Researcher: What makes this site hard to bind, chemically?

Modeller: It asks for two things at once. The middle is a greasy patch on exposed strands, which wants snug nonpolar side chains. Around it run loops carrying both acidic and basic residues, where a misplaced charge can pull a binder off course. The target is the molybdopterin synthase sulfur carrier subunit from Caldilineaceae, a small protein that carries sulfur for molybdenum cofactor synthesis. The binder is an antibody Fv. Every structure and ranking we discuss is a model's computation, not a laboratory measurement.

Researcher: These are the starting sequences, with residues numbered sequentially along each chain.
Target: MEVRVRLFATLRQQAGWSQQPLTLPDGATLRDALAEIDRQYPALSIGTRTFYAAVNQEYAKGEQLLRDGDEVAIFPPVSGGGIDERMTRWQDDGTAG
Starting VH and VL: VH: EVQLVESGGGLVQPGGSLRLSCAASGFTFSRYSIHWVRQAPGKGLEWVAVVIIIYGVTNYADSVKGRFTISADTSKNTAYLQMNSLRAEDTAVYYCSRPLAVDSFYPAYWGQGTLVTVSS VL: DIQMTQSPSSLSASVGDRVTITCRASQDTDSSVAWYQQKPGKAPKLLIYSDTILQSGVPSRFSGSRSGTDFTLTISSLQPEDFATYYCQQYSIESLSWTFGQGTKVEIK

Co-folded model of the target and the binder:
């Protein structure tokens, strides 16, 4: 089966692409897809970094089964519990955009 | 000024459907997540759903998964909550909320709420 | 998912009292906690985020702290306007989900 892999933020910049096809065995899980991405694109360091994944725009865990034509999105955590919200609040303080 | 205005609440029968809207202004809508949080009469706050607009990613509380769908339309600066297969326990005031900052997940700006009543 | 157990469920106190409200998370996580105040008929108001940081415009009598899975909101000297229900809230990094405590109603004697 074939799925589409979509990257966001620093992952996109590091890879130099935003979307690529990925071929997987039938019956593959999201975990299997993430392992294959790590093998094909080792510079992304998927196996050693923290990230979130979604299947067809819904947050998903590794055990989720994939189907042909699914989209697998990978994006960095927005908050790691240590993000300085004073800095981010400063960005949003009363502006219209 | 950040503003969020919920609409679309009302009386609906069990098994029915309703769509809530959250009209946003005063910030760059596409850069934020939008949450729905509900409060049953006399009860506490319960998180319902999130849409992380910049990533196009959604998630749901287990109590609503499969029945509710959150979405966002960036051309209208509006988030939606499509509620299907409604049950009596879905009766609540529904708030939409924006986080404090673009890379924060803590709901900080809240609308006034819209009441959904699910009753025969 | 993380469960947040908030205690006490209600309390009565006099103006000037020190009030302490506790949330306990069911799992040890790196996630931070926020605290909200809600008055009847109004939306919640963010008081504290990232365990300890006061939101702009929140009086300094409010403070937050963390010890392991225990999170505490303290009002050092209760004022008449502090009558409200208070909620803690945590998000789960692993589940990308949000959980509120059940609330603590603070009544002024």
């Amino acid at each position: 089966m074939e799925v589409r892999v979509r990257l966001f933020a620093t992952l996109r910049q590091q890879a130099g692409w935003s979307q690529q096809p990925l071929t997987l065995p039938d019956g593959a899980t999201l975990r299997d897809a993430l392992a294959e991405i790590d093998r094909q694109y080792p510079a992304l360091s998927i196996g050693t970094r923290t990230f979130y994944a979604a299947v067809n725009q819904e947050y998903a865990k590794g055990e989720q089964l994939l189907r042909d034509g699914d989209e697998v999105a990978i994006f960095p955590p927005v908050s790691g519990g240590g993000i300085d919200e004073r800095m981010t609040r400063w960005q949003d303080d009363g502006t219209a955009g | 000024e950040v503003q969020l205005v919920e609409s679309g609440g009302g009386l609906v029968q069990p098994g029915g459907s309703l769509r809530l809207s959250c009209a946003a202004s005063g910030f760059t809508f596409s850069r934020y997540s939008i949450h729905w949080v509900r409060q049953a009469p006399g009860k506490g706050l319960e998180w319902v759903a999130v849409v992380i607009i910049i990533y196009g990613v959604t998630n749901y509380a287990d109590s609503v998964k499969g029945r509710f769908t959150i979405s966002a339309d960036t051309s209208k600066n509006t988030a939606y909550l499509q509620m299907n297969s409604l049950r009596a326990e879905d009766t609540a005031v529904y708030y939409c909320s924006r986080p404090l900052a673009v890379d924060s997940f803590y709901p900080a700006y809240w609308g006034q709420g819209t009441l959904v009543t699910v009753s025969s | 998912d993380i469960q947040m157990t908030q205690s006490p469920s209600s309390l009565s106190a006099s103006v000037g009292d020190r009030v302490t409200i506790t949330c306990r998370a069911s799992q040890d996580t790196d996630s931070s906690v926020a605290w909200y105040q809600q008055k009847p008929g109004k939306a919640p108001k963010l008081l504290i985020y990232s365990d300890t940081i006061l939101q702009s415009g929140v009086p300094s009598r409010f403070s937050g702290s963390r010890s392991g899975t225990d999170f505490t909101l303290t009002i050092s000297s209760l004022q008449p306007e502090d009558f409200a229900t208070y909620y803690c809230q945590q998000y789960s990094i692993e589940s990308l989900s949000w959980t509120f405590g059940q609330g603590t109603k603070v009544e002024i004697k």
Where does this first reference touch the target?

Modeller: VH supplies the greasy core. Tyr55 packs on the target's Phe8, Phe75 and Val78, while Val57 packs on Ala54, Tyr59 and Phe75. Thr58 pairs backbone to backbone with Gln57 and Tyr59, and Phe105 lies against Val78 and Ser79. In VL, the backbones of Ile93 and Glu94 hydrogen-bond to Tyr52 and Tyr59, and Leu96 packs on both tyrosines.

Researcher: The first step is VH Y32N, in CDR-H1. Tyr32 only grazes the target's Asp92. Does swapping an aromatic ring for a small amide matter?

Modeller: It does: the mutation ranks worse, so the reference keeps Tyr32. Asn32 has no reliably modelled position, so there are no new contacts to read. Losing the bulk of the ring may leave this edge less well filled, but the contacts alone don't explain the drop.

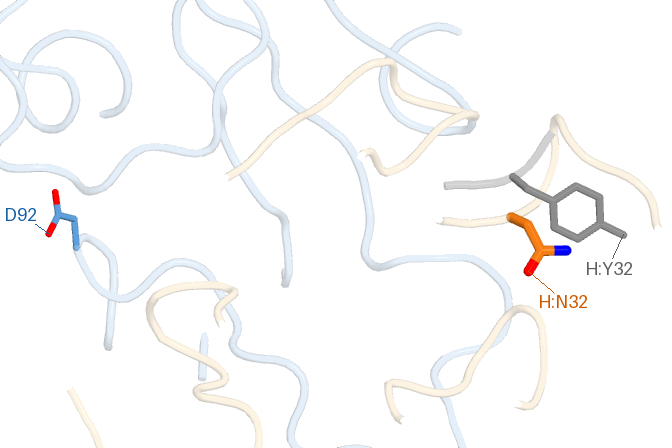
VH Y32N beside the target's Asp92, with the old side chain in gray, the new one in orange and target residues in blue. In every panel, a dashed line is a polar contact in that particular model; only those that persist from model to model count as bonds in the text.

Researcher: Next is VL S95L, in CDR-L3. Ser95 sits at the margin, lightly touching Tyr59 and Lys61 of the target. Does a larger, greasy side chain find more to hold?

Modeller: In silico it performs about level with the reference, which stays unchanged. Leu95 makes the same light contacts with Tyr59 and Lys61, although the pose shifts a little. The added nonpolar surface seems to find no firm partner here.

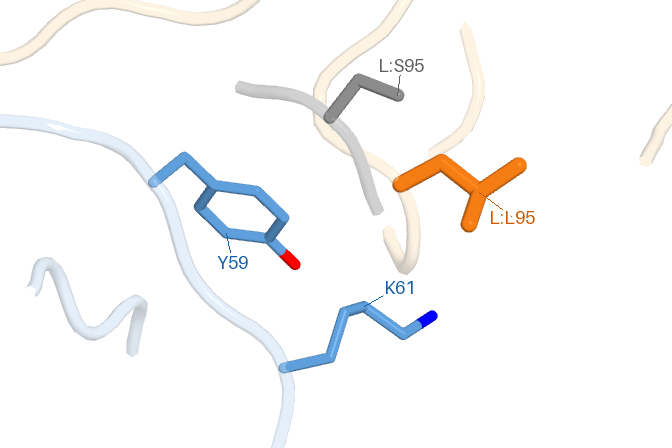
VL S95L near the target's Tyr59 and Lys61.

Researcher: Now VL S92D, also in CDR-L3. Ser92 has no steady contact with the target. What could a negative charge do there?

Modeller: This one is predicted to bind better, and S92D joins the reference. Asp92 itself still has no steady target contact. The changes lie elsewhere: the pose shifts, VL Asp30 packs on the target's Arg86 and hydrogen-bonds to it through its backbone, and VH Phe105 reaches Ile83. An extra negative charge may favor an approach towards a basic residue such as Arg86, but that is an inference, since no direct contact shows it.

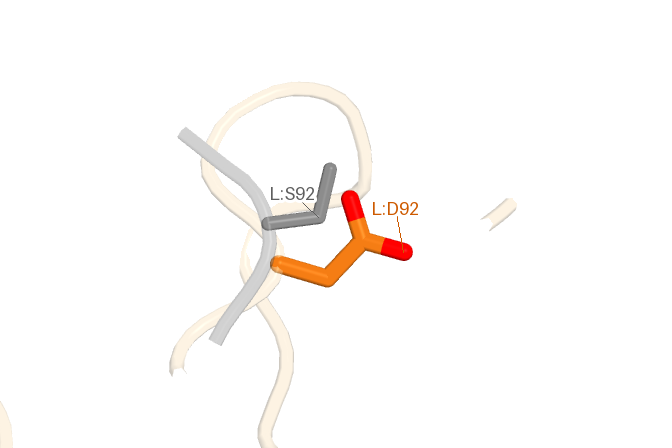
VL S92D, with the old binder laid onto the new pose and no target residue close enough to be drawn.

Researcher: With S92D in place, the step is VH F105L, in CDR-H3. Phe105 now packs on the target's Val78, Gly82 and Ile83. Is the ring needed?

Modeller: Apparently not. The mutation outperforms the reference in silico and is carried forward with S92D. Leu105 keeps only its packing on Ile83, yet CDR-H2 gains: Ile54 now packs on Val78, and the Tyr55 side chain hydrogen-bonds to the backbone of Pro76. A smaller nonpolar side chain at 105 may leave room for CDR-H2 to settle closer.

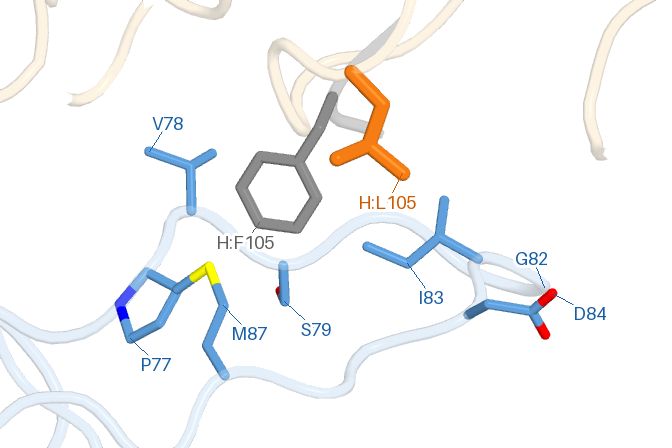
VH F105L near the target's Val78, Ile83 and neighboring loop residues.

Researcher: Then VH T58V, in CDR-H2. Besides its backbone pairing with the target's Gln57 and Tyr59, Thr58 uses its side chain to hydrogen-bond to the backbone of Gln57. What if that hydroxyl goes?

Modeller: The ranking barely moves, and the reference retains Thr58. Val58 keeps the backbone pairing and packs on Glu58, but its side chain can't make the hydrogen bond. Ile54 and Tyr55 also lose their packing on Val78. The gains and losses may roughly cancel.

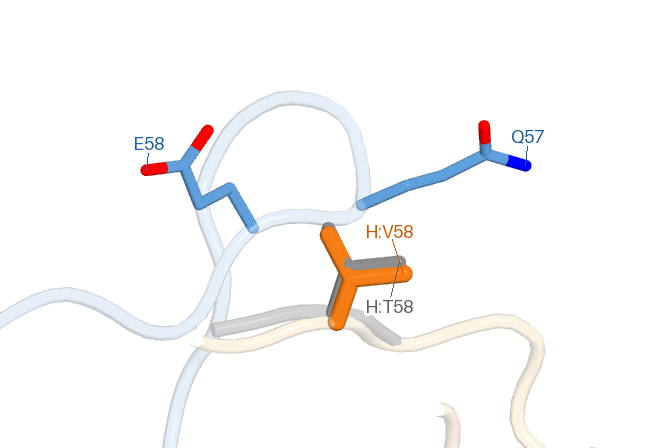
VH T58V beside the target's Gln57 and Glu58.

Researcher: VH V57R comes next. Val57 packs on the target's Ala54, Tyr59 and Phe75, in the greasy middle. Could an arginine use the acidic residues nearby?

Modeller: It does find one, yet the mutation is predicted to impair binding, so Val57 stays. Arg57 forms a salt bridge with Asp84, hydrogen-bonds to Tyr52 and packs on Met87, all in a different pose. The likely cost is the nonpolar packing Val57 had: a long, charged side chain doesn't belong in that pocket, and the new salt bridge doesn't make up for it.

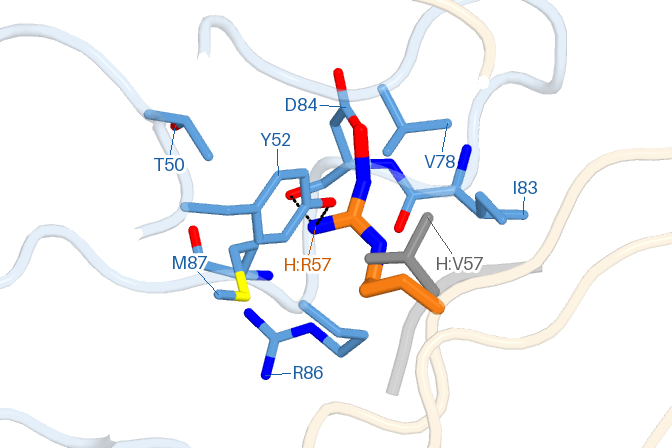
VH V57R near the target's Tyr52, Asp84 and Met87, with the old binder laid onto the new pose.

Researcher: In VL, the step is I93L. Ile93 offers its backbone to the target's Tyr52. If the backbone does the work, is leucine equivalent?

Modeller: Not by this prediction: it ranks worse, and Ile93 remains in the reference. Leu93 keeps the backbone hydrogen bond to Tyr52, and VL Leu96 gains packing on Phe75. In the shifted pose, however, VH Ile54 and Tyr55 lose Val78, and Tyr55 loses its hydrogen bond to Pro76. The two side chains are equally greasy, so shape is the more likely cause.

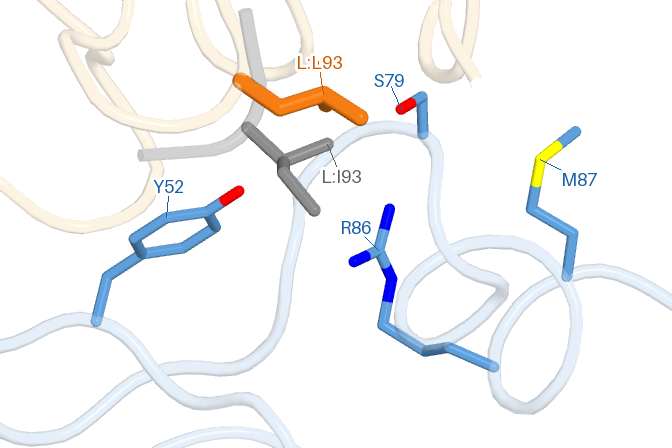
VL I93L near the target's Tyr52, Ser79, Arg86 and Met87.

Researcher: Back in CDR-H2, consider VH I54M. Ile54 packs on the target's Val78. Would a longer, more flexible nonpolar chain hold on as well?

Modeller: Met54 is expected to reduce affinity, and the mutation is not kept. It has no steady target contact, so the packing on Val78 is gone. VL Ser32 also loses a hydrogen bond to Asp84. Methionine's flexibility may make it a poorer match for this small patch than compact isoleucine.

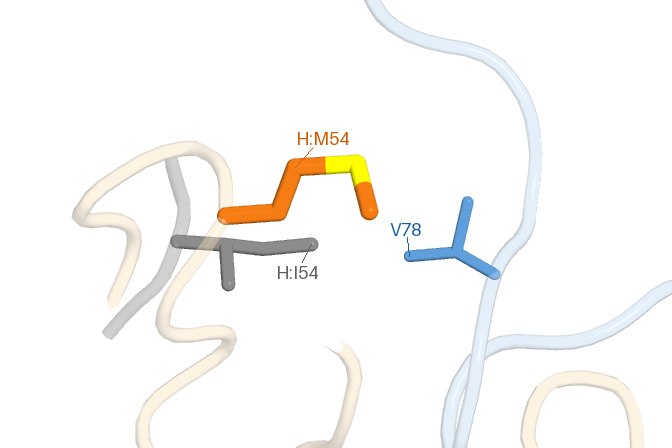
VH I54M beside the target's Val78.

Researcher: The next step is VH Y55N. Tyr55 packs on the target's Phe8, Phe75 and Val78, and its side chain hydrogen-bonds to the backbone of Pro76. Can a small polar residue stand in?

Modeller: It underperforms by a wide margin in silico, and Tyr55 stays. Asn55 packs only on Met87, in a different pose. Asparagine is polar but has no ring to cover the two phenylalanines, which probably accounts for much of the loss.

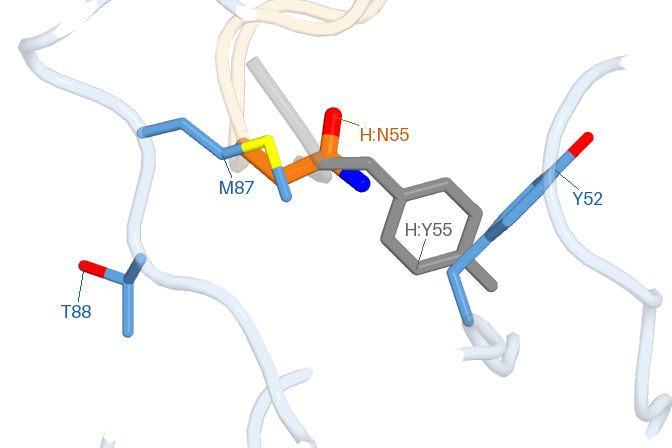
VH Y55N near the target's Tyr52, Met87 and Thr88, with the old binder laid onto the new pose.

Researcher: VH V57A returns to the residue packed on Ala54, Tyr59 and Phe75. This time the side chain stays nonpolar but shrinks. Is that gentler than arginine?

Modeller: No, the predicted loss is large, and the reference is unchanged. Ala57 has no confidently modelled placement, so no new contacts can be described. Alanine probably fills too little of the space that valine occupies.

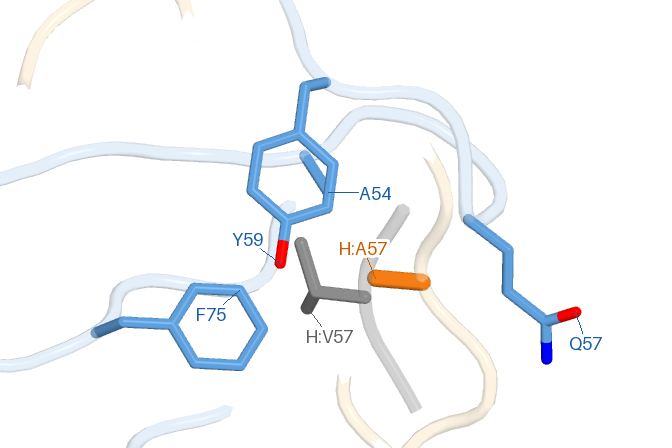
VH V57A near the target's Ala54, Gln57, Tyr59 and Phe75.

Researcher: VH I54F also revisits a position. Ile54 sits on Val78; would an aromatic ring cover more of it?

Modeller: Phe54 ranks far worse and is set aside. It has no steady target contact, even though VH Ser33 and Val102 gain hydrogen bonds to the backbone of Gly80. VL Ser32 again loses Asp84. The flat, bulky ring probably doesn't fit where isoleucine does.

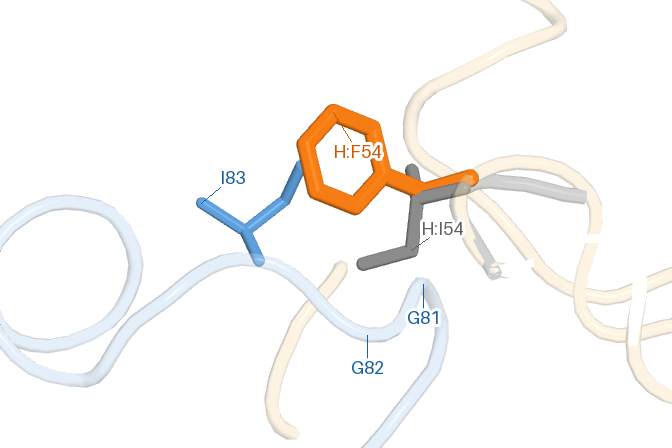
VH I54F near the target's Gly81, Gly82 and Ile83, with the old binder laid onto the new pose.

Researcher: What about VH Y55W? Tyr55 combines packing on Phe8, Phe75 and Val78 with the hydrogen bond to Pro76. Tryptophan keeps an aromatic surface and enlarges it.

Modeller: Binding is predicted to be much weaker, so the tyrosine is retained. Trp55 packs on Tyr52, Tyr59 and Met87 instead, and neighboring VH residues Ile54, Val57 and Tyr60 each lose a contact. Aromaticity alone doesn't seem to be enough; the larger ring system probably can't sit where tyrosine does.

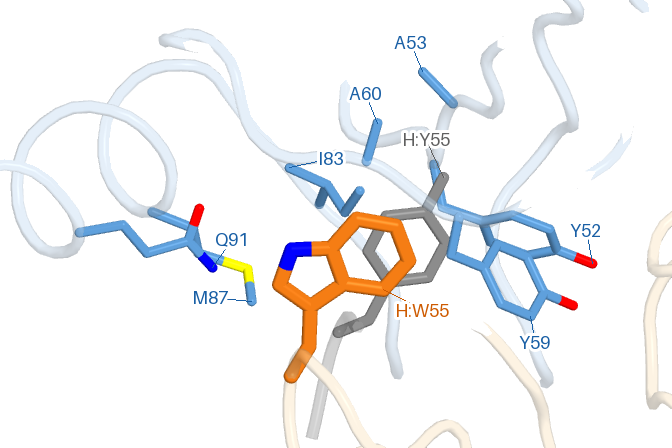
VH Y55W near the target's Tyr52, Tyr59 and Met87, with the old binder laid onto the new pose.

Researcher: VL S95L comes up again, now on a reference carrying S92D and F105L. Ser95 still brushes Tyr59 and Lys61. Does the background change the answer?

Modeller: Yes. This time the mutation is predicted to improve binding, and it joins the other two in the reference. Its own contacts remain light, and Ser32 loses its hydrogen bond to Asp84, so the contacts don't explain the gain. That same loss accompanied both Ile54 replacements, so it is a poor explanation for their lower ranking.

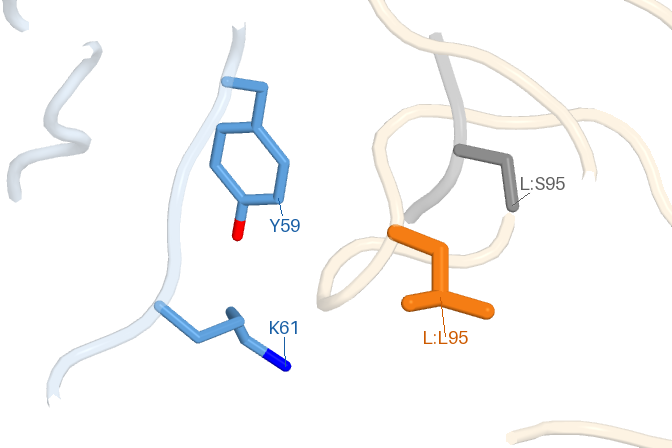
VL S95L near the target's Tyr59 and Lys61, in the background of S92D and F105L.

Researcher: In CDR-H3, the step is VH L100I. Leu100 lightly touches the target's Gln91. Does moving the branch of a nonpolar side chain matter here?

Modeller: Hardly: the two rank about the same, and Leu100 stays. Ile100 touches Ile83 lightly instead of Gln91. With so little contact either way, a similar nonpolar side chain has little to change.

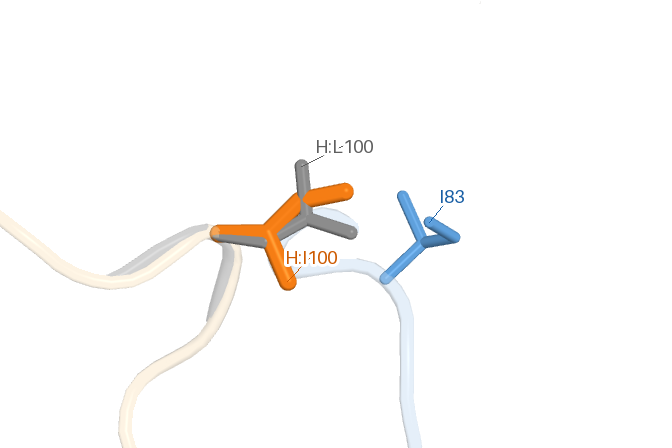
VH L100I near the target's Ile83, with the old binder laid onto the new pose.

Researcher: And VH D103Y, also in CDR-H3? Asp103 merely skims Val78 and Ser79, so a tyrosine might reach further.

Modeller: It reaches much further, yet it ranks far worse and is not adopted. Tyr103 packs on Arg6, Phe8, Gln57, Ala73 and Phe75, and hydrogen-bonds to Glu71. But the whole pose is different, and Tyr103 now occupies part of the greasy surface that CDR-H2 used. New contacts can come at the expense of a better arrangement.

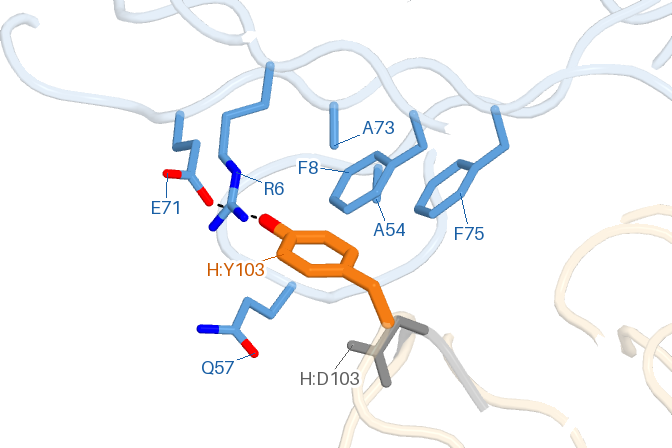
VH D103Y near the target's Phe8, Glu71 and Phe75, with the old binder laid onto the new pose.

Researcher: Which design stands as the overall best?

Modeller: The one combining VL S92D, VH F105L and VL S95L. It is predicted to bind far better than the starting design, and its modelled interface is confident.
Final VH and VL: VH: EVQLVESGGGLVQPGGSLRLSCAASGFTFSRYSIHWVRQAPGKGLEWVAVVIIIYGVTNYADSVKGRFTISADTSKNTAYLQMNSLRAEDTAVYYCSRPLAVDSLYPAYWGQGTLVTVSS VL: DIQMTQSPSSLSASVGDRVTITCRASQDTDSSVAWYQQKPGKAPKLLIYSDTILQSGVPSRFSGSRSGTDFTLTISSLQPEDFATYYCQQYDIELLSWTFGQGTKVEIK

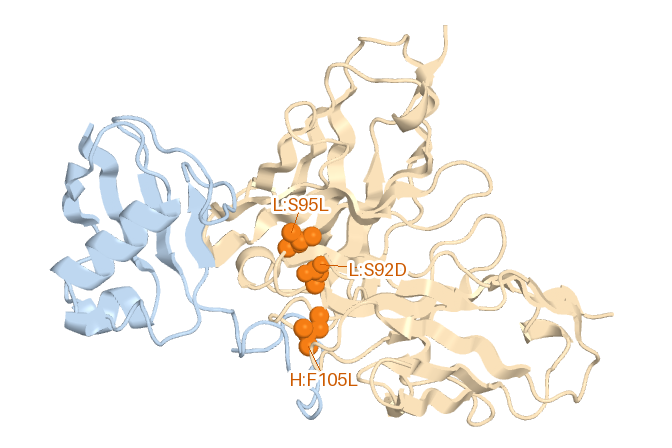
The whole final complex, with the target in pale blue, the binder in pale orange and the side chains that differ from the start as orange spheres.

Researcher: So what does this target want from a binder?

Modeller: The predictions favor a compact, nonpolar CDR-H2 on the strand patch. VH Tyr55 should stay tyrosine, since both a small polar residue and a larger aromatic one fare far worse. Position 57 wants valine: alanine and arginine both lose. Position 54 favors isoleucine over methionine or phenylalanine. Position 58 is more tolerant, with its backbone pairing kept by either threonine or valine.

In CDR-H3, leucine is favored over phenylalanine at 105, while tyrosine at 103 is best avoided. At 100, leucine and isoleucine are interchangeable. In CDR-H1, Tyr32 is preferred to asparagine, and Arg31, never varied, forms a salt bridge with the target's Asp92 in the final model.

In VL, Ile93 is favored over leucine, though both keep the backbone bond to Tyr52. Glu94 and Leu96 also hold the two target tyrosines, but neither was varied. Aspartate at 92 helps without a visible contact of its own. Leucine at 95 helps only in the later background, and whether S92D, F105L or both make the difference is unresolved.

Above all, avoid trading the greasy core for a new charge pair or a bigger ring. Here, added contacts don't reliably mean better predicted binding.